The starting design is a 123-residue nanobody that sits against a DUF2023 domain-containing protein from Alphaproteobacteria. Every structure and outcome here comes from a computer prediction, and none has been confirmed by experiment.

Target sequence: MDQTVGVSAGCLGVLPQYLYEFHKGVRHLFMLTLCPGDAARAQARLEQDSIPCYLHAAGTSKTNLFFGRPACIETVRRIVTKPLCCLTPEEDFILGTLLGYDREQQCLRFLAMHQTGRPVAIRAAAH

Starting nanobody: QVQLVESGGGLVQAGGSLRLSCAASGAISILFLMTWFRQAPGKEREFVAAVDLDSGITTYLPSVKGRFTISRDNAKNTVYLQMSSLKPEDTAVYYCGGAKENPSGSYRPDLYWGQGTQVTVSS

Predicted structure:
Amino acid sequence: MDQTVGVSAGCLGVLPQYLYEFHKGVRHLFMLTLCPGDAARAQARLEQDSIPCYLHAAGTSKTNLFFGRPACIETVRRIVTKPLCCLTPEEDFILGTLLGYDREQQCLRFLAMHQTGRPVAIRAAAH
Amino acid sequence: QVQLVESGGGLVQAGGSLRLSCAASGAISILFLMTWFRQAPGKEREFVAAVDLDSGITTYLPSVKGRFTISRDNAKNTVYLQMSSLKPEDTAVYYCGGAKENPSGSYRPDLYWGQGTQVTVSS
């Protein structure tokens, strides 16, 4: 699932493996969370190979770098216009599915997020 | 553990202004971002604004951009939402959120939420 967790999802060293997967057609959208300097280096490398990418600032210390097929990147540009923790359940589901996360886990996550966002008929305020 | 307490809600006339406050306490050094959401009756919770606690970079819901300003007071561990040119459509319970980095590398950080404060804009 989160196969990059053991190496750190923000590690620039995983880029060669992701590029291999991209060129093999196994996955069509990738995300790295990197410091701004490393994100700029990764972007330059991706541009050198004419691979579409999108940078989304995740604060001063982190940048989310997305890269992949053109349609996937255009989708990300439209969805990721706010911090990732602030995506709607639908946006979160689209992104997780495009990133190739386990589909059942994305469904479970979606249902949980929808359940907490629904109004409770008896209560006026959420707790 | 992080606790978030919103305040400053109330009843205001359309075109008016209101400032919401979110006081953070507890293990607040783990937070990298503070955010505001709102939820109107019968509607889904909606992102309103966020501020990165290190860079100060802000993000806004398009419909409130130019009318709302998120800011912080580092000395008091408090985040504000200055709301102006209020419309009846802004009526909602406003919630403060705080995000901490997820060490597992998931793209979605863990969020802490406050109890919310009611804002009512009358026409």
């Amino acid at each position: 699932m989160d196969q990059t967790v053991g190496v750190s999802a923000g590690c620039l060293g995983v880029l060669p493996q992701y590029l291999y997967e991209f060129h093999k057609g196994v996955r069509h959208l990738f995300m790295l969370t990197l410091c701004p300097g490393d994100a700029a280096r990764a972007q330059a490398r991706l541009e050198q190979d004419s691979i579409p990418c999108y940078l989304h600032a995740a604060g001063t210390s982190k940048t989310n770098l997305f890269f992949g097929r053109p349609a996937c990147i255009e989708t990300v540009r439209r969805i990721v216009t706010k911090p990732l923790c602030c995506l709607t359940p639908e946006e979160d589901f689209i992104l997780g599915t495009l990133l190739g996360y386990d589909r059942e886990q994305q469904c479970l996550r979606f249902l949980a997020m929808h359940q907490t966002g629904r109004p409770v008929a008896i209560r006026a305020a959420a707790h | 553990q992080v606790q978030l307490v919103e305040s400053g809600g109330g009843l205001v006339q359309a075109g008016g202004s209101l400032r919401l406050s979110c006081a953070a306490s507890g293990a607040i050094s783990i937070l990298f971002l503070m955010t505001w959401f709102r939820q109107a009756p019968g509607k889904e919770r909606e992102f309103v604004a966020a501020v990165d606690l290190d860079s100060g970079i802000t993000t806004y819901l398009p419909s409130v951009k130019g009318r709302f300003t998120i800011s912080r007071d580092n000395a008091k561990n408090t985040v504000y939402l200055q709301m102006s040119s209020l419309k009846p459509e802004d009526t909602a319970v406003y919630y403060c959120g705080g995000a901490k980095e997820n060490p597992s590398g998931s793209y979605r950080p863990d969020l802490y939420w406050g109890q919310g404060t009611q804002v009512t804009v009358s026409s």

Numbering is sequential along each chain and follows no antibody scheme. The binder's Leu33, Thr35, Phe37, Phe47, Ala50 and Thr59 gather around the target's Lys82, Pro83 and Cys86. From CDR3, Tyr107 nestles among mostly hydrophobic target residues, while Arg108, Pro109 and Leu111 rest on target Cys85. Each mutant is made from the best design so far, called the template.

## Position 108

The Arg108Glu variant, altered in CDR3, looks like a worse binder than the template in the prediction. The arginine forms a salt bridge with target Asp92 and a hydrogen bond to the backbone of target Cys85, while the mutant cannot be placed reliably. Glutamate might suit the nearby target Arg109, but repelling Asp92 probably costs more.

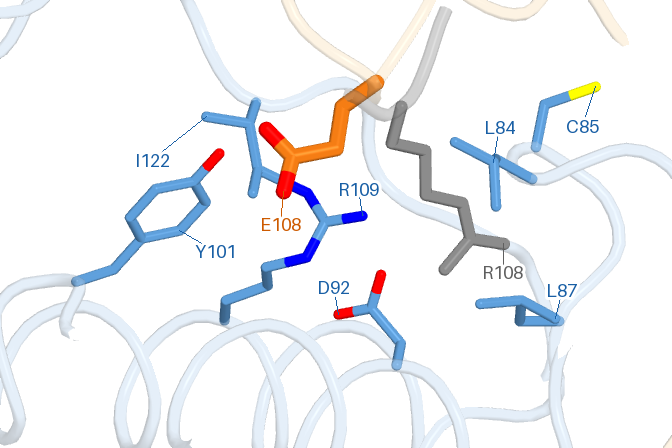
Arg108Glu near target Cys85, Asp92 and Arg109, with the old side chain gray, the new one orange and target residues blue. Throughout, dashed lines are the polar contacts of just the one model drawn; the text goes by what most predictions agree on, which may be fewer bonds.

## Position 55

What Ser55Asp is predicted to do to binding is weaken it. This CDR2 serine lies against target Thr60, and with aspartate the binding geometry becomes uncertain. A charge may be hard to accommodate there.

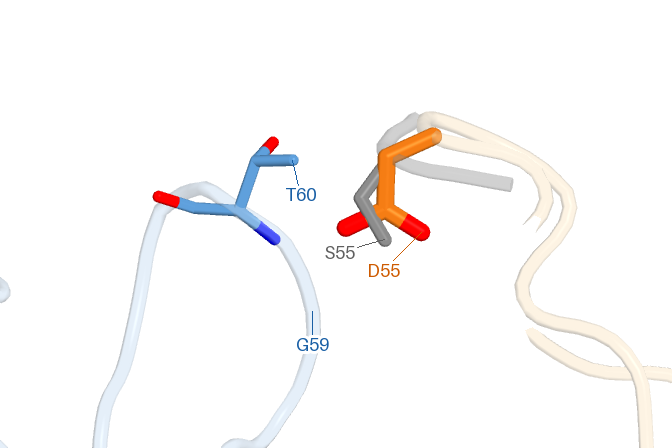
Ser55Asp beside target Gly59 and Thr60.

## Position 32

In terms of computed binding, Phe32Ile in CDR1 is neither a gain nor a loss. Phenylalanine only grazes target Ala58, and isoleucine finds no lasting contact. As the binder shifts, its Arg108 gains a hydrogen bond to target Gln106 but lets go of target Cys85 and Met113, changes that may offset each other.

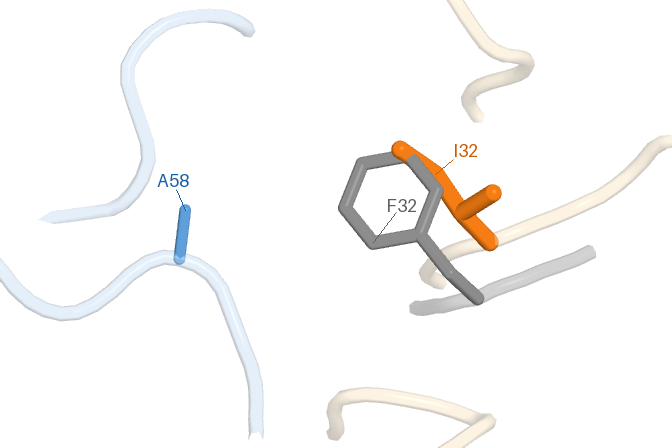
Phe32Ile with target Ala58.

## Position 33

The modelled Leu33Val variant looks like neither a better nor a worse binder than the template. This CDR1 residue trades target Pro83 for Cys85 as the pose adjusts, and binder Arg108 loses its hold on that cysteine. The smaller hydrophobic side chain seems to rearrange the packing without improving it.

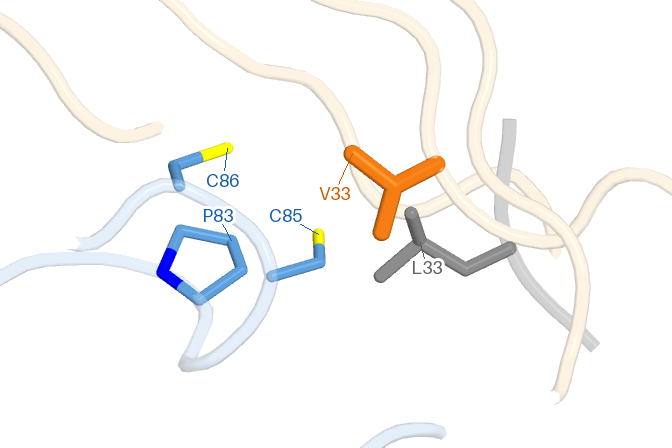
Leu33Val with target Pro83, Cys85 and Cys86.

## Position 99

Ala99Ile, in CDR3, is expected to weaken binding. Alanine brushes target Cys85, and the mutant has no dependable pose. A light contact need not mean spare room, and the branched isoleucine may crowd the site.

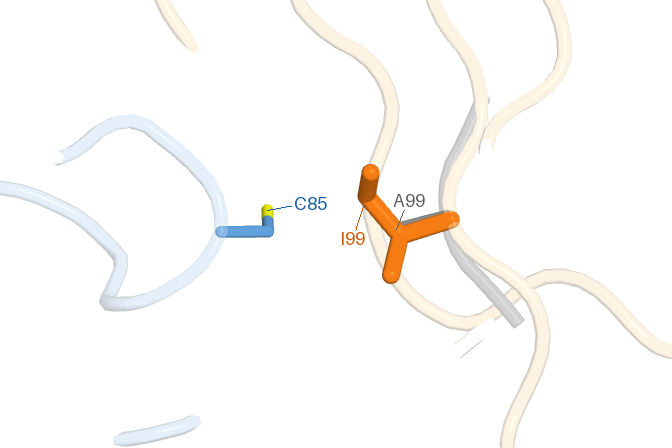
Ala99Ile laid onto the template's pose, beside target Cys85.

## Positions 52 and 111

In terms of predicted binding, Asp52Ser+Leu111Ile is an improvement over the template. In CDR2, aspartate only skims target Ala58 and Gly59, whereas serine settles against Gly59 and hydrogen-bonds to its backbone. In CDR3, isoleucine keeps leucine's contact with target Cys85. The binder also shifts, and its Arg108 gains a hydrogen bond to the backbone of target Leu84.

A small neutral side chain may approach the target loop more easily than a charged one, but neither swap is tested alone, so neither can take the credit. The double mutant becomes the template.

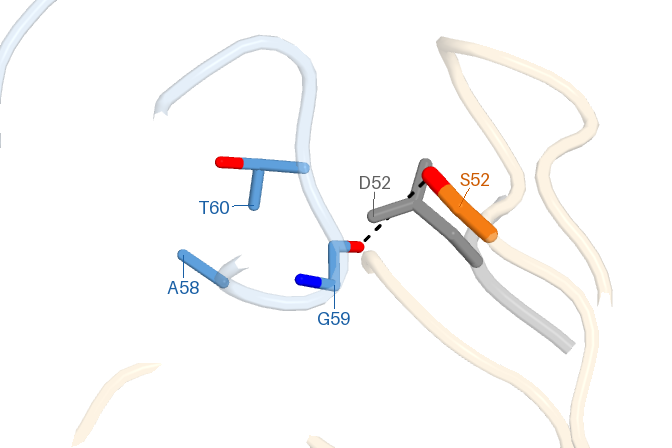
Asp52Ser with target Ala58, Gly59 and Thr60.

## Position 35

The Thr35Arg variant looks like a far worse binder than the template in the prediction. This CDR1 threonine rests on target Cys86, and no trustworthy arrangement emerges with arginine. A long, charged side chain probably fits poorly in this largely nonpolar patch.

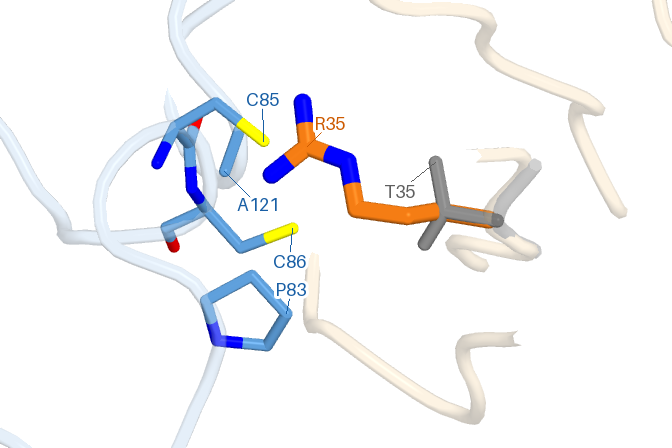
Thr35Arg laid onto the template's pose, with target Pro83, Cys85, Cys86 and Ala121.

## Position 104

What Ser104Tyr does to computed binding is weaken it greatly. This CDR3 serine has no persistent target partner, yet the mutant cannot be positioned with confidence. The contacts do not explain the loss, though a bulky ring might disturb the loop's shape.

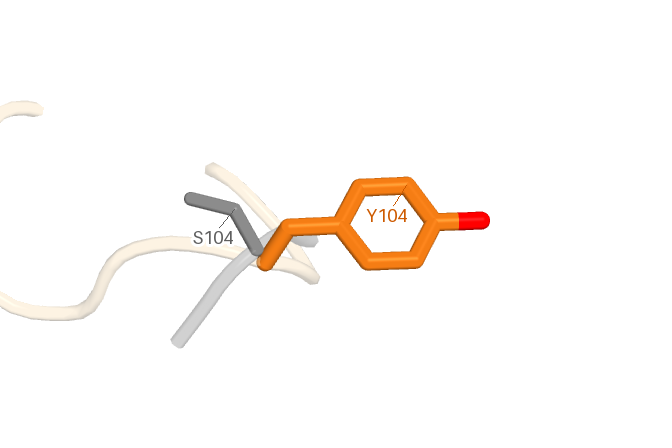
Ser104Tyr laid onto the template's pose, with no target residue close enough to draw.

## Position 35 again

For modelled binding, Thr35Ser is a step backward from the template. Serine keeps the hydroxyl but lacks the methyl group, and the pose becomes doubtful. Taken with the arginine mutant, this suggests that threonine's size and shape suit the contact with target Cys86.

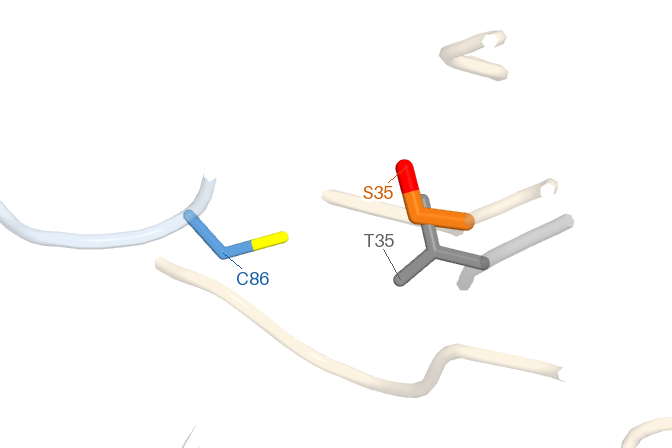
Thr35Ser beside target Cys86.

## Position 52 again

The Ser52Gln variant is predicted to be a worse binder than the template. Serine hydrogen-bonds to the backbone of target Gly59, while the mutant's placement is unresolved. Glutamine can make such bonds too, but like the original aspartate it may be too large to fit as neatly.

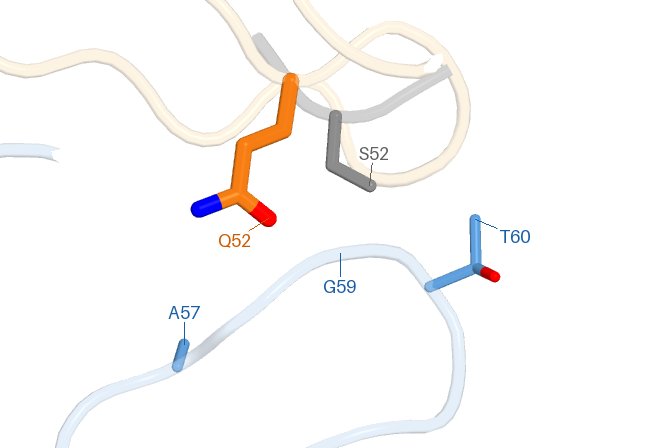
Ser52Gln with target Ala57, Gly59 and Thr60.

## Position 57

What Ile57Trp does to predicted binding is strengthen it. The CDR2 isoleucine makes no consistent contact, but tryptophan reaches target Ala57, Gly59 and Pro83. Its broad ring spans two stretches of the target, which plausibly outweighs the packing lost between binder Thr59 and target Lys82, and between binder Arg108 and target Leu87. The swap joins the template.

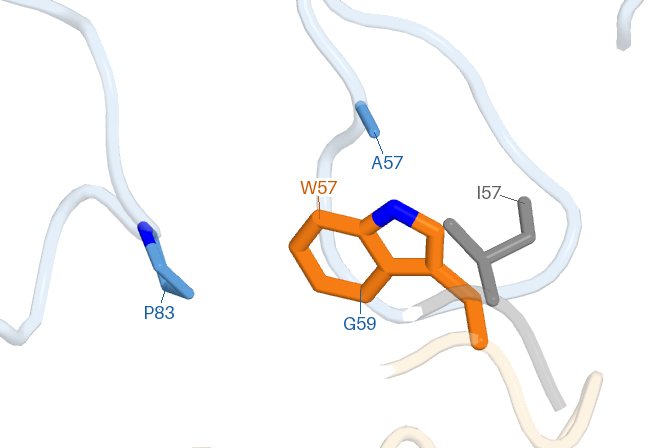
Ile57Trp with target Ala57, Gly59 and Pro83.

## Position 54

In terms of expected binding, Asp54Glu in CDR2 is neither a gain nor a loss. Both acids lie against target Thr60, and glutamate adds a hydrogen bond to the backbone of target Ser61. That bond may only repay the cost of ordering a longer side chain. The template keeps aspartate.

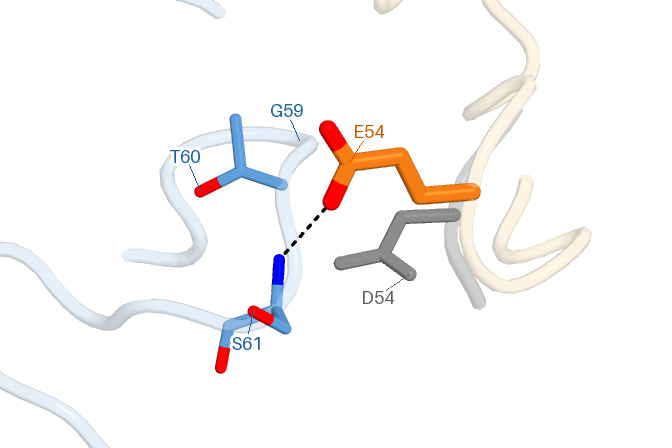
Asp54Glu with target Gly59, Thr60 and Ser61.

## Position 106

The modelled Ser106Asp variant looks like a better binder than the template. This CDR3 serine has only glancing contact with target Tyr101 and Arg109, whereas aspartate forms a salt bridge with Arg109 and leans on target Ile122. Binder Arg108 loses its packing against target Asp92 but keeps their salt bridge. The new acid probably helps by pairing with a positive charge that lies close to the binder's own arginine, and it is carried forward.

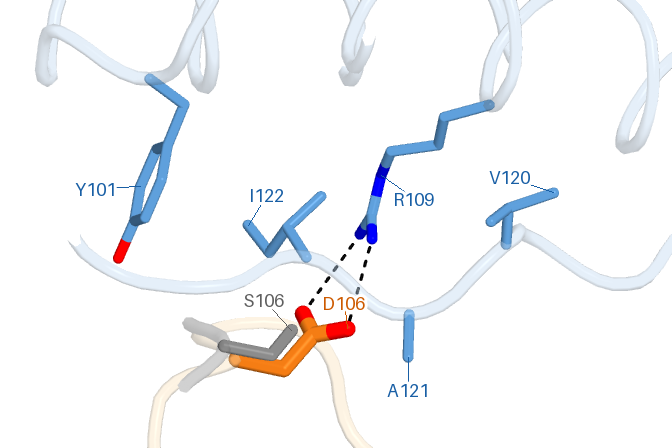
Ser106Asp with target Tyr101, Arg109 and Ile122.

## Position 102

Asn102Pro, in CDR3, is predicted to strengthen binding. Neither residue holds a contact with the target, and binder Glu101 stops touching target Thr60, so the contacts do not account for the gain. Proline restricts the backbone and may steady the loop in a useful shape. This mutant becomes the template.

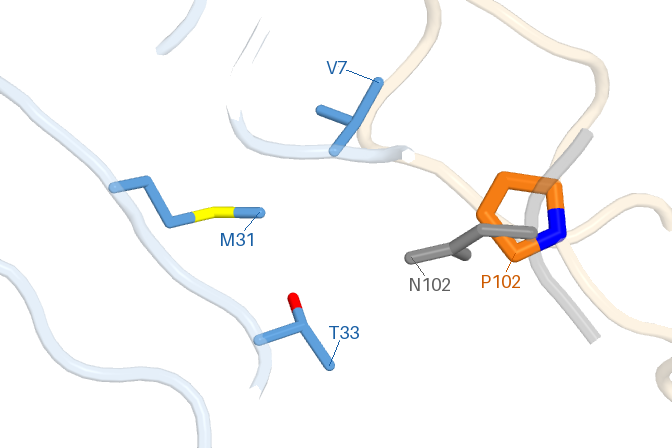
Asn102Pro with target Val7, Met31 and Thr33.

## Position 100

In terms of computed binding, Lys100Val is a step backward from the template. Neither side chain at this CDR3 position engages the target steadily, leaving the cause unclear. Valine may alter the loop's preferred shape, and lysine stays.

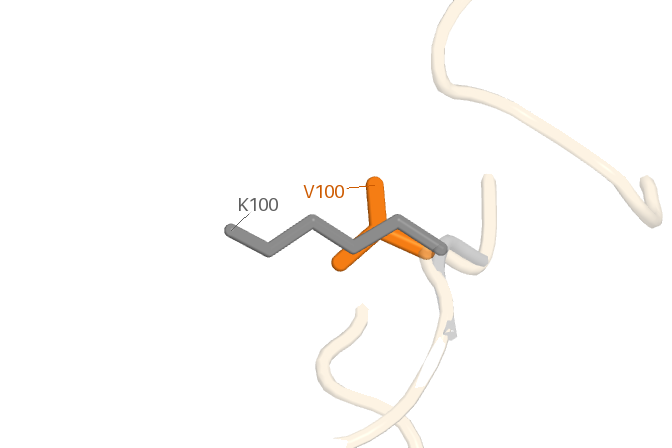
Lys100Val, with no target residue near enough to draw.

## The resulting design

The best design is Asp52Ser+Ile57Trp+Asn102Pro+Ser106Asp+Leu111Ile. It is predicted to bind far better than the starting nanobody, and its interface is modelled with confidence.

Final sequence: QVQLVESGGGLVQAGGSLRLSCAASGAISILFLMTWFRQAPGKEREFVAAVSLDSGWTTYLPSVKGRFTISRDNAKNTVYLQMSSLKPEDTAVYYCGGAKEPPSGDYRPDIYWGQGTQVTVSS

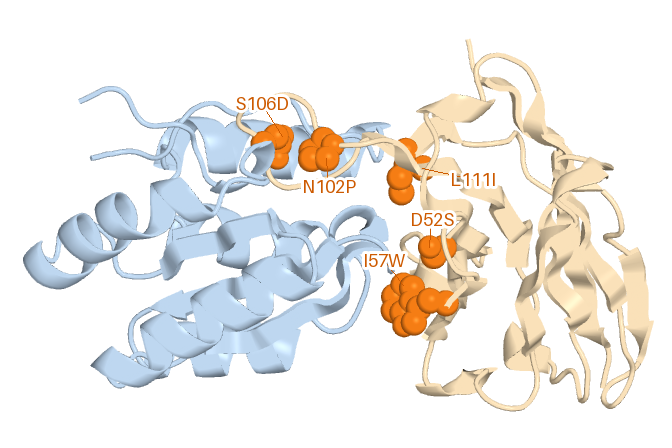
The final complex, with the target pale blue, the binder pale orange and the side chains that differ from the start as orange spheres.

The predictions favor a binder whose CDR3 combines an aromatic anchor with well-placed charges. Binder Tyr107 lies among target Met31, Leu84, Leu95, Leu99 and Tyr101 and hydrogen-bonds to target Asp92 and Gly96, although no swap tests it. On either side, an acid at 106 pairs with target Arg109 and an arginine at 108 pairs with target Asp92. Proline at binder position 102 may support this loop.

Around target Pro83, Cys85 and Cys86, the favored binder surface is mostly nonpolar, with threonine at 35, phenylalanines at 37 and 47, a small residue at 99 and an aliphatic one at 111. Near target Gly59, it offers a small hydrogen-bonding side chain at 52 and a broad aromatic ring at 57.

The binder changes to avoid, according to the predictions, are acids at 55 or 108, extra bulk at 35, 52, 99 or 104, trimming Thr35 to serine, and valine at 100. Even CDR3 positions without a steady target contact can change predicted binding, so they should not be treated as free to vary.